# Design review: a minibinder for a ubiquinone biosynthesis methyltransferase

The target was a Pseudomonadota protein annotated as 2-polyprenyl-6-hydroxyphenyl methylase/3-demethylubiquinone-9 3-methyltransferase, possibly represented here by a single domain.

Target sequence: MNIAKNTICLWYDDDAEGAARFYAETFPDSSVGAINLAPGDYPSGKEGDVITVEFTVMGVACIGLNGGPDFQHNEAFSFQVATEDQEETDRYWNAIIGNGGQESECGWCKDKWGHFLADYASGPHQRL

Starting binder, 63 residues: SYRPMNLRSLYQAAGIIRGALAYTQMKLREARGDRRASREYRRIIASDRRWLAVFERGRARLQ

The predicted pose of the binder on its target:
Amino acid sequence: MNIAKNTICLWYDDDAEGAARFYAETFPDSSVGAINLAPGDYPSGKEGDVITVEFTVMGVACIGLNGGPDFQHNEAFSFQVATEDQEETDRYWNAIIGNGGQESECGWCKDKWGHFLADYASGPHQRL
Amino acid sequence: SYRPMNLRSLYQAAGIIRGALAYTQMKLREARGDRRASREYRRIIASDRRWLAVFERGRARLQ
């Protein structure tokens, strides 16, 4: 039994599954686990809607909750991705931007779902 | 690997919503005198409580 002692919860409007799949396709040691379906009808949806998604991002256990639009991510939380060289840094950066992400100041970017990421093997200030 | 929520996933989701509920209750207290903000926080609190009820019914059916 591999229940993580620490699991990071990420709030999504309604696309935790899409985010989890993007990370699994983009980063090493990343995967999508259980996709958990609602047990009955609720105010904003119905039985069988995806409510939580268990996934791993670069070895870190996460759970995404499709909790609706009431909370949004900001700069206070970020994934800091260590890379070995510029090619790897560019590969992840381009994947994020190419999938609806946006560049931000100081070498950071945010993905389609609003999560901030930085590649830091060359430092967060490197131009791409 | 789509599946109905089980006891573990119901527990995890309920924990997340309880945290959001507690935070929003704090924000409601801080918004004293701000009618628009207070109404919005009360809406969020009511929604969270309905979510918790759904999770509790799901748990009861499993055990």

The site on the target included a strand running from Gly33 to Leu37, the following loop with Pro39, Tyr42 and Pro43, and a largely hydrophobic surface formed by Cys9, Trp11, Ile51, Leu65 and Phe71. It also held the acidic residues Glu17, Glu54 and Asp70. The starting binder paired a short N-terminal strand with the target's strand and laid two helices across the rest of the site.

All structures and outcomes described here were computed, and none was measured experimentally. Each variant was compared with the parent sequence, meaning the best design at that point.

## 1. L10Y

The predicted affinity conferred by L10Y roughly equalled that of the parent sequence. Leu10, in the binder's first helix, only grazed target Pro39, whereas tyrosine rested against it. Meanwhile, binder Met5 lost its packing with target Asn36 and Leu37 and its backbone hydrogen bond to the latter. Gains and losses may have cancelled, and the mutation was not kept.

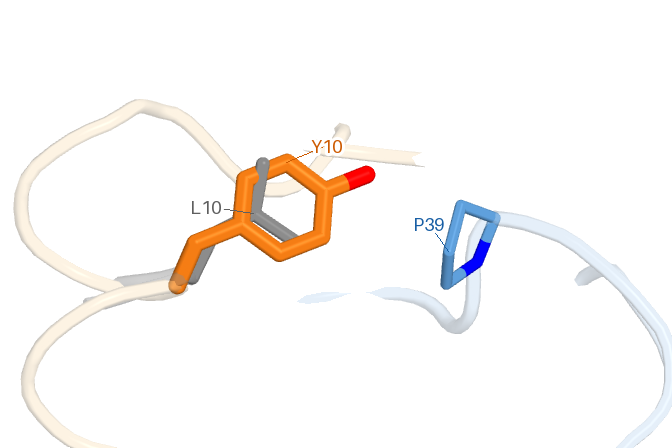
L10Y beside target Pro39, with the old side chain in gray, the new one in orange and the target residue in blue. Each close-up shows one of several predicted models, with close polar atoms joined by dashes; only those that persist from model to model count as bonds in the text.

## 2. E40Q

With E40Q, the complex was predicted to form about as readily as before. Glu40, in the binder's second helix, lay near the like charge of target Asp70. Neutral glutamine removed that pairing but found no lasting contact of its own, and the result suggested that any repulsion had cost little. The binder retained Glu40.

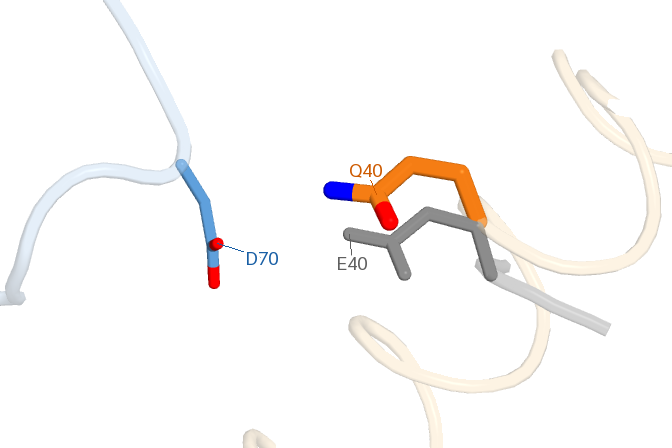
E40Q shown with target Asp70.

## 3. R50N

Predicted binding after R50N was essentially unchanged. Arg50, in the binder's second helix, leaned on target Pro43, which the shorter asparagine scarcely reached. Elsewhere, binder Ile17 gained contact with target Leu65, while binder Tyr2 lost target Val50. Packing against the proline appeared dispensable at this position, and the parent sequence stood.

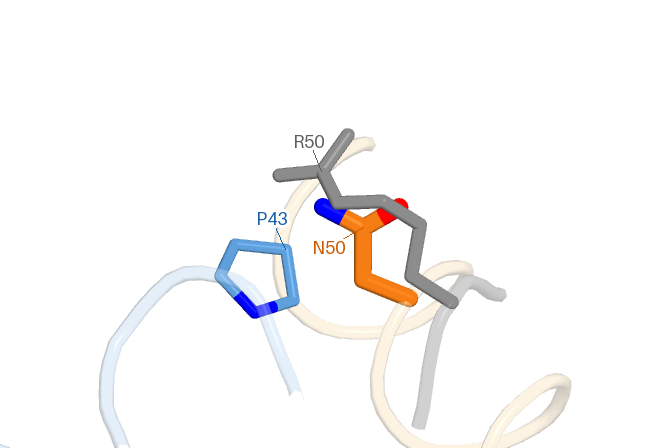
R50N shown with target Pro43.

## 4. P4V

What P4V produced was largely unaltered binding in the prediction. In the binder's strand, Pro4 had only brushed target Leu37, and valine instead met target Pro39. However, binder Arg61 lost its hydrogen bond to the backbone of that proline, and binder Tyr2 left target Val50. These losses possibly offset the new packing, and valine was not adopted.

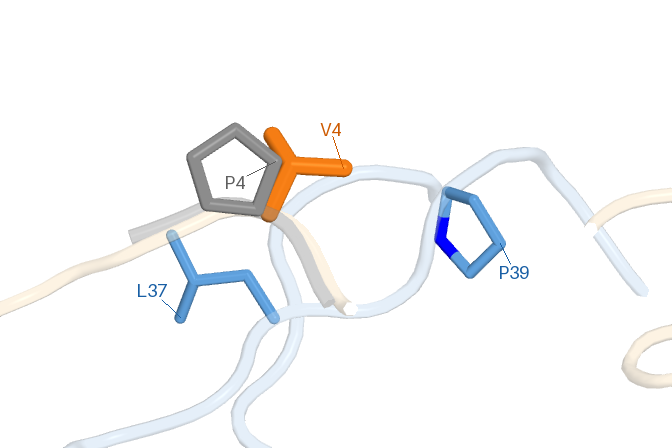
P4V with target Leu37 and Pro39.

## 5. R50L

The modelled affinity with R50L was about level with that of the parent sequence. Leucine lay against target Pro43 just as arginine had. This second-helix contact therefore seemed to depend on the hydrocarbon part of the side chain, with no need for a positive charge. The mutation was not carried forward.

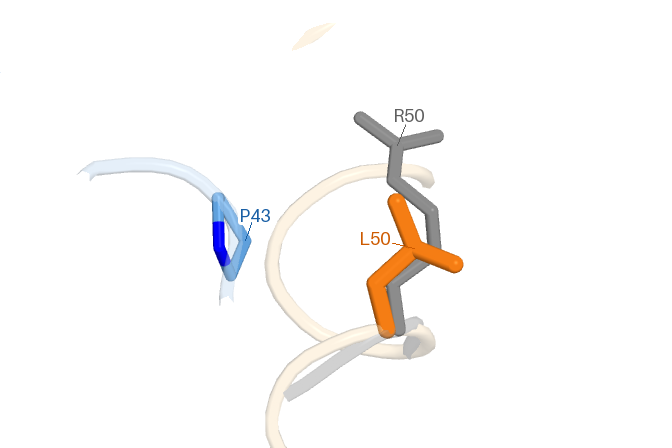
R50L beside target Pro43.

## 6. Y2T

A binder carrying Y2T was expected to form its complex about as readily as the parent sequence. Tyr2, in the binder's strand, hydrogen-bonded to target Glu17 and packed against Glu17, Ile35, Leu37 and Val50. Threonine kept only the contacts with target Ile35 and Leu37. Its natural preference for strands may have compensated for its smaller reach, but the parent sequence retained tyrosine.

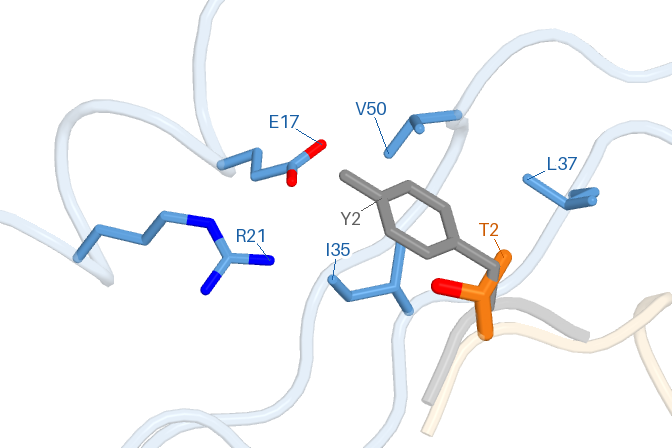
Y2T among target Glu17, Arg21, Ile35, Leu37 and Val50.

## 7. R8E

Computed binding after R8E stayed about the same. Reversing this charge in the binder's first helix removed a salt bridge to target Glu54, and the glutamate settled against target Ile3 instead. The bridge apparently contributed little net benefit, as is common for ion pairs that compete with water. The variant was set aside.

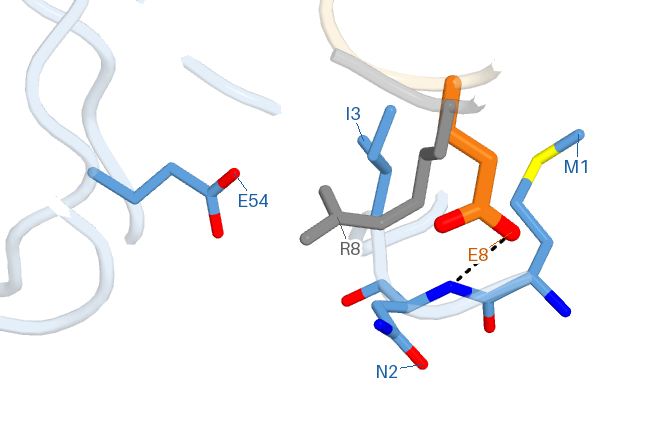
R8E with target Met1, Asn2, Ile3 and Glu54.

## 8. R50K

What R50K yielded was much the same predicted binding, and it was not kept. Lysine preserved both the positive charge and the contact with target Pro43. Together with the asparagine and leucine variants, this suggested that binder position 50 tolerated considerable differences in length, charge and polarity.

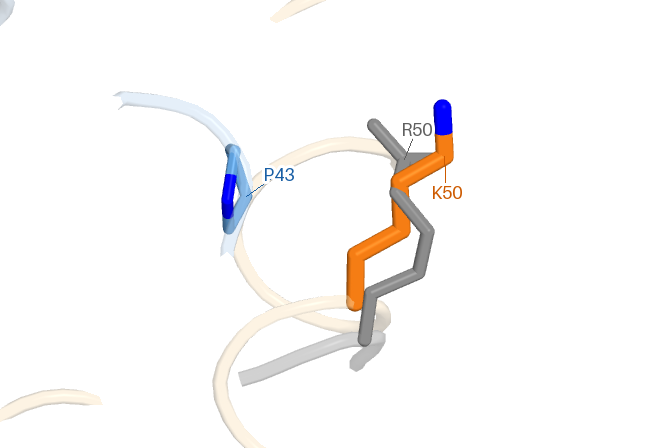
R50K next to target Pro43.

## 9. R3N/R8H/R43E

The predicted affinity conferred by R3N/R8H/R43E trailed that of the parent sequence. Binder Arg3, in the strand, had hydrogen-bonded to target Asn36 and, like binder Arg8, formed a salt bridge with target Glu54. Arg43, in the binder's second helix, had paired with target Asp70.

The variant could not be placed reliably on the target, so its contacts were unknown. Removing three arginines from an acidic site while adding a glutamate plausibly spoiled the charge match, although no single mutation could be blamed. All three were dropped.

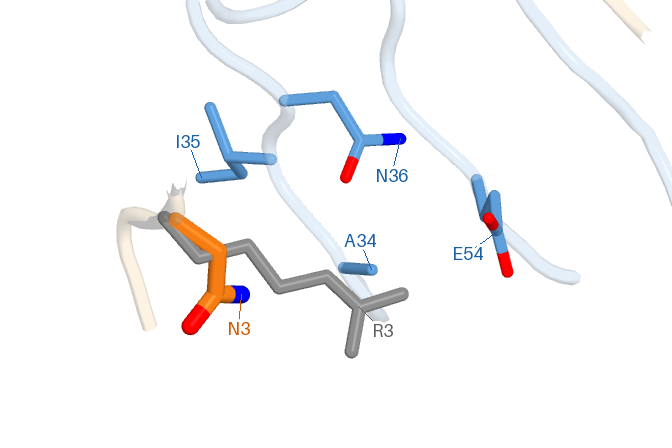
R3N with target Ala34, Ile35, Asn36 and Glu54.

## 10. M5L

With M5L, the complex was predicted to form less readily. Met5, in the loop between the binder's strand and first helix, nestled against target Asn36, Leu37 and Pro39 and shared a backbone hydrogen bond with Leu37. The leucine variant gave no dependable bound structure. Since leucine is also hydrophobic, its shorter, branched shape was a likely difficulty. Methionine stayed.

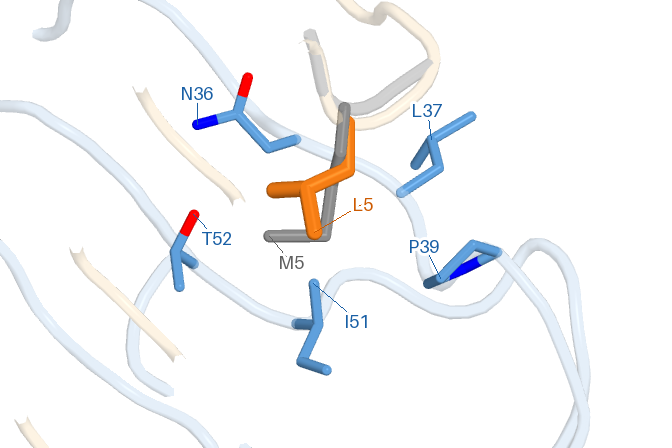
M5L among target Asn36, Leu37, Pro39, Ile51 and Thr52.

## 11. I44L

Modelled binding after I44L was about unchanged. Ile44, in the binder's second helix, rested on target Asp70, while leucine made only glancing contact, and binder Met5 also lost its packing with target Leu37. Neither loss appeared to matter much, and the parent sequence was retained.

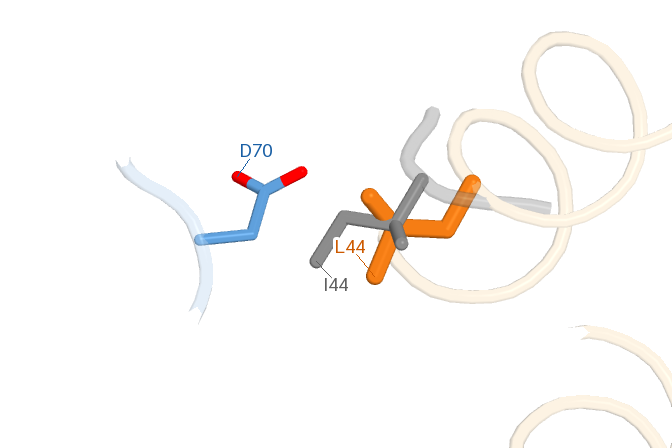
I44L beside target Asp70.

## 12. R8Q

What R8Q produced was practically unaltered binding in the model. Like glutamate at this first-helix position, glutamine exchanged the salt bridge with target Glu54 for packing against target Ile3. This supported the inference that the charge of binder Arg8 was expendable on its own. The mutation was not adopted.

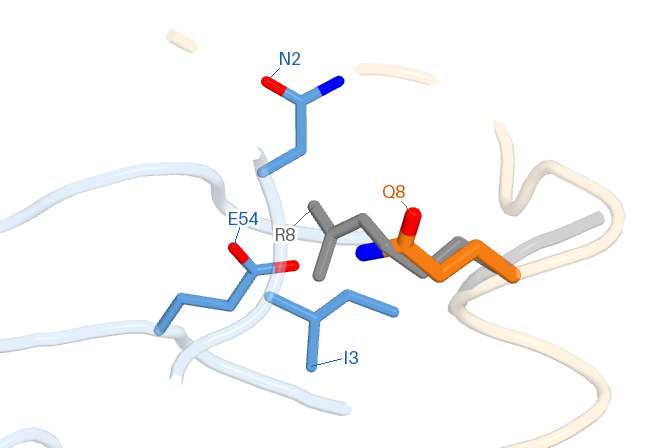
R8Q with target Asn2, Ile3 and Glu54.

## 13. M5G

The computed affinity with M5G fell far below that of the parent sequence. Glycine removed the side chain that had lain against target Asn36, Leu37 and Pro39, and no trustworthy binding arrangement emerged. It may also have loosened the link between the binder's strand and first helix. With leucine, this discarded variant suggested that both the bulk and the shape of methionine mattered.

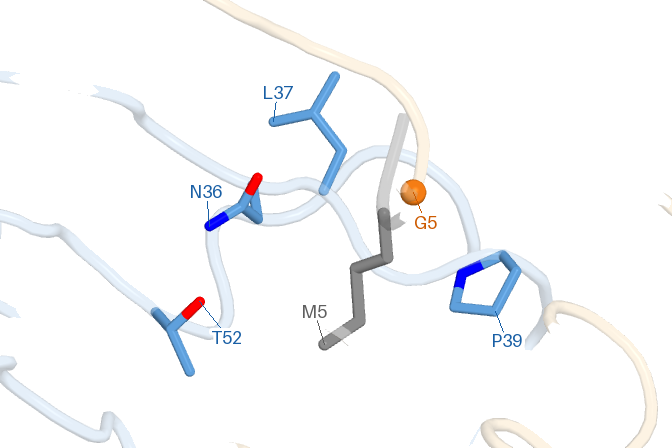
M5G among target Asn36, Leu37, Pro39 and Thr52.

## 14. A20K

A binder carrying A20K was predicted to form its complex more readily. Ala20, in the binder's first helix, touched target Trp11 and Phe71. Lysine kept both contacts and reached target Asp70, packing against it and forming a salt bridge. A hydrocarbon stem with a charged tip probably suited this combination of aromatic rings and a nearby acid.

Around target Asp70, binder Arg43 lost its salt bridge, and binder Asp48 replaced Glu40 as the nearby like charge. Binder Ile17 also lost contact with target Trp11. The variant became the parent sequence.

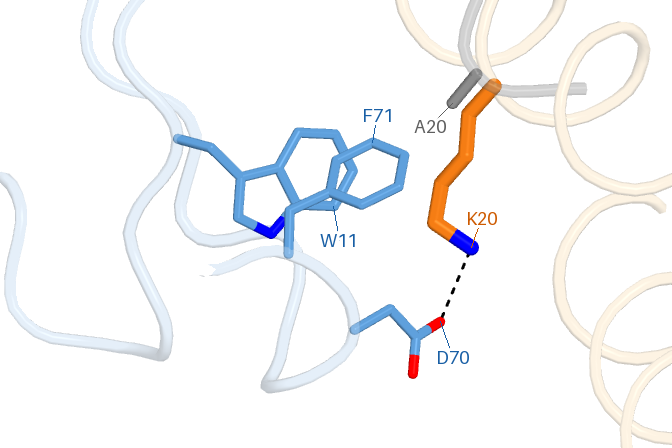
A20K with target Trp11, Asp70 and Phe71.

## 15. P4Y/S47N/W51F

Predicted binding after P4Y/S47N/W51F improved. In the binder's strand, Tyr4 spread across target Leu37, Ala38, Pro39 and Gly48, where proline had hardly made contact. In the second helix, binder Asn47 skimmed target Pro43 as serine had, and binder Phe51 kept tryptophan's contacts with target Tyr42, Pro43, Ile51 and Gly67. Binder Ile17 and Val54 regained target Trp11 and Pro39, respectively, while binder Tyr2 lost target Leu37.

The broad face of the new tyrosine offered the most visible explanation, but none of these mutations was tested alone. All three entered the parent sequence.

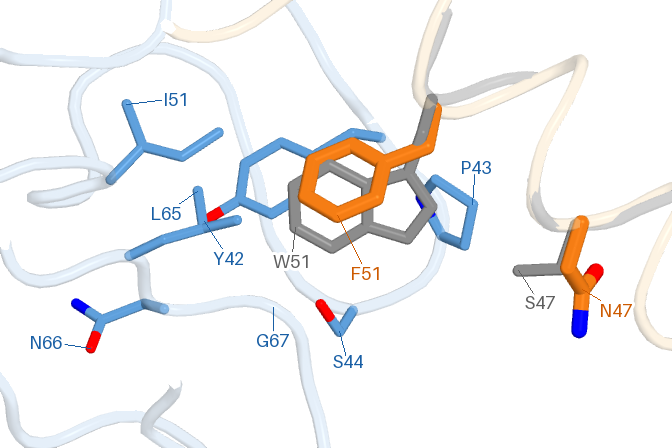
W51F and S47N with target residues including Tyr42, Pro43, Ile51 and Gly67.

## 16. D48L

What D48L produced was tighter predicted binding. Asp48, in the binder's second helix, had placed a negative charge near target Asp70. Leucine removed it and packed against target Phe71, so the gain plausibly combined relief of repulsion with a new hydrophobic contact.

Binder Lys20 gave up its contacts with target Asp70, while binder Arg43 recovered its salt bridge there and Glu40 again lay close. Binder Ile16 gained target Trp11, and binder Tyr23 lost target Phe71. The mutation was carried forward.

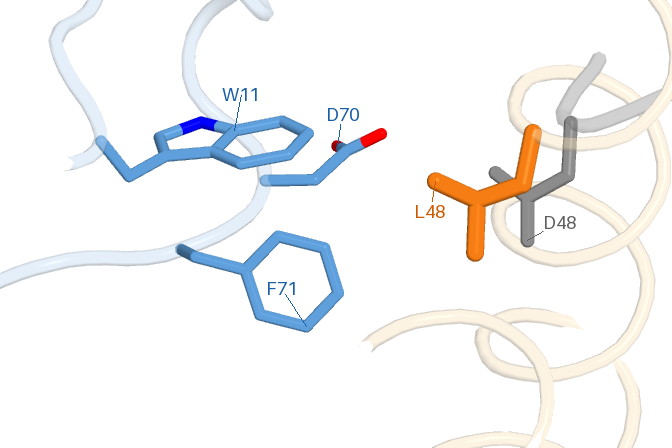
D48L with target Trp11, Asp70 and Phe71.

## 17. S1G/L7R/R61F

The modelled affinity conferred by S1G/L7R/R61F lagged far behind that of the parent sequence. At the binder's N terminus, glycine preserved serine's backbone hydrogen bond with target Ile35. In the first helix, arginine lost leucine's packing with target Met1, and in the second, phenylalanine could not supply arginine's hydrogen bond to the backbone of target Pro39. Neither new side chain found a stable partner. Both losses may have contributed, but the effects could not be separated, and the variant was rejected.

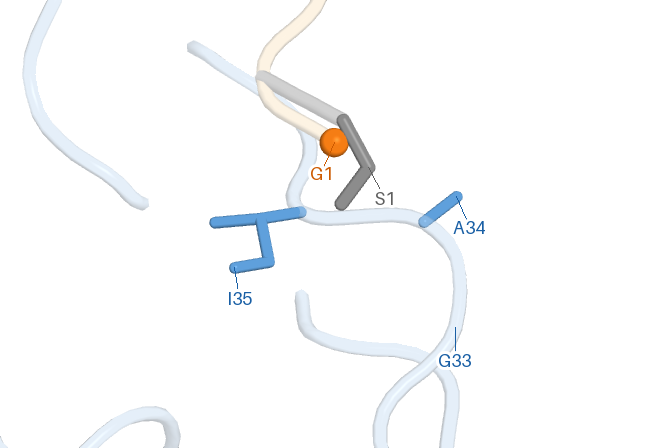
S1G beside target Gly33, Ala34 and Ile35.

## 18. R8Y/Y11M/I44Y

With R8Y/Y11M/I44Y, the complex was expected to form less readily. In the first helix, binder Tyr8 kept arginine's contact with target Ile3 but lost target Met1 and the salt bridge to Glu54. Binder Met11 lost tyrosine's hold on target Ile3. In the second helix, binder Tyr44 met target Asp70 and Phe71 as isoleucine had. Elsewhere, binder Ile16 lost target Trp11.

Because the salt bridge had been expendable in an earlier parent sequence, thinner packing was a plausible cause, though no mutation was isolated. None was kept.

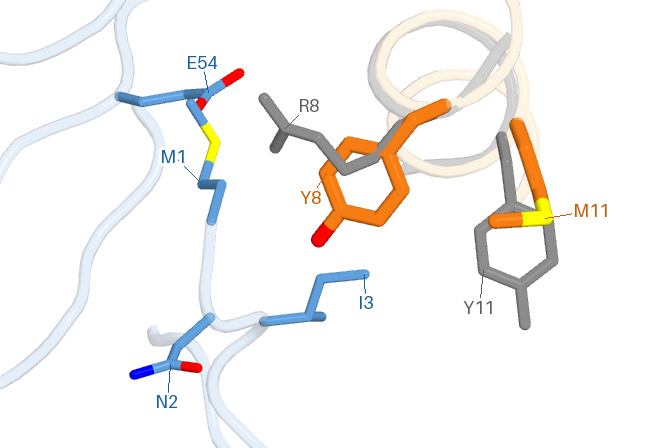
R8Y and Y11M with target Met1, Asn2, Ile3 and Glu54.

## The final design

The best design was variant 16, which carried P4Y/A20K/S47N/D48L/W51F. It was predicted to bind far better than the starting binder, and its interface was modelled with confidence.

Final sequence: SYRYMNLRSLYQAAGIIRGKLAYTQMKLREARGDRRASREYRRIIANLRRFLAVFERGRARLQ

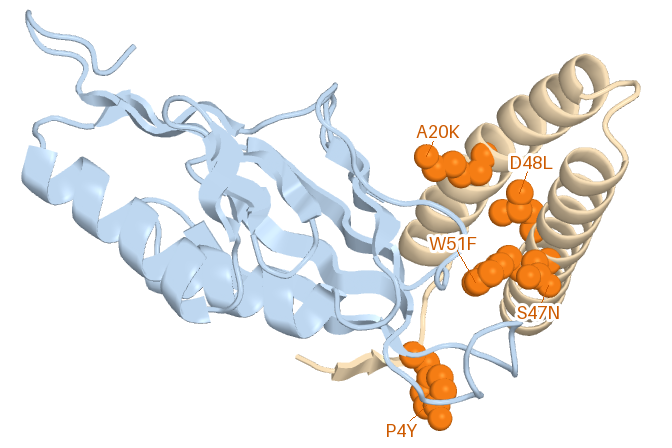
The whole final complex, with the target in pale blue, the binder in pale orange and side chains that differ from the start as orange spheres.

## What the predictions favored

The predictions favored a binder strand paired through its backbone with target Ile35 and Leu37, followed by a long, unbranched methionine at binder position 5. Tyrosine at binder position 4 covered the adjacent target loop, although its benefit was seen only in combination.

On the helices, the best design used hydrophobic side chains: binder Ile16 and Ile17 against target Trp11 and Leu65, binder Leu48 against target Phe71, and binder Phe51 and Phe55 against target Ile51. Near target Asp70, lysine was preferred to alanine at binder position 20, and leucine to aspartate at position 48. Binder positions 2, 8, 10, 40, 44 and 50 tolerated the single mutations tried, without gain.

The clearest things to avoid were leucine or glycine in place of binder Met5 and an acid at binder position 48. The combined variants also argued against removing several acid-facing arginines at once and, less specifically, against sacrificing the packing on target Met1 and Ile3 or the hydrogen bond from binder Arg61 alongside other changes.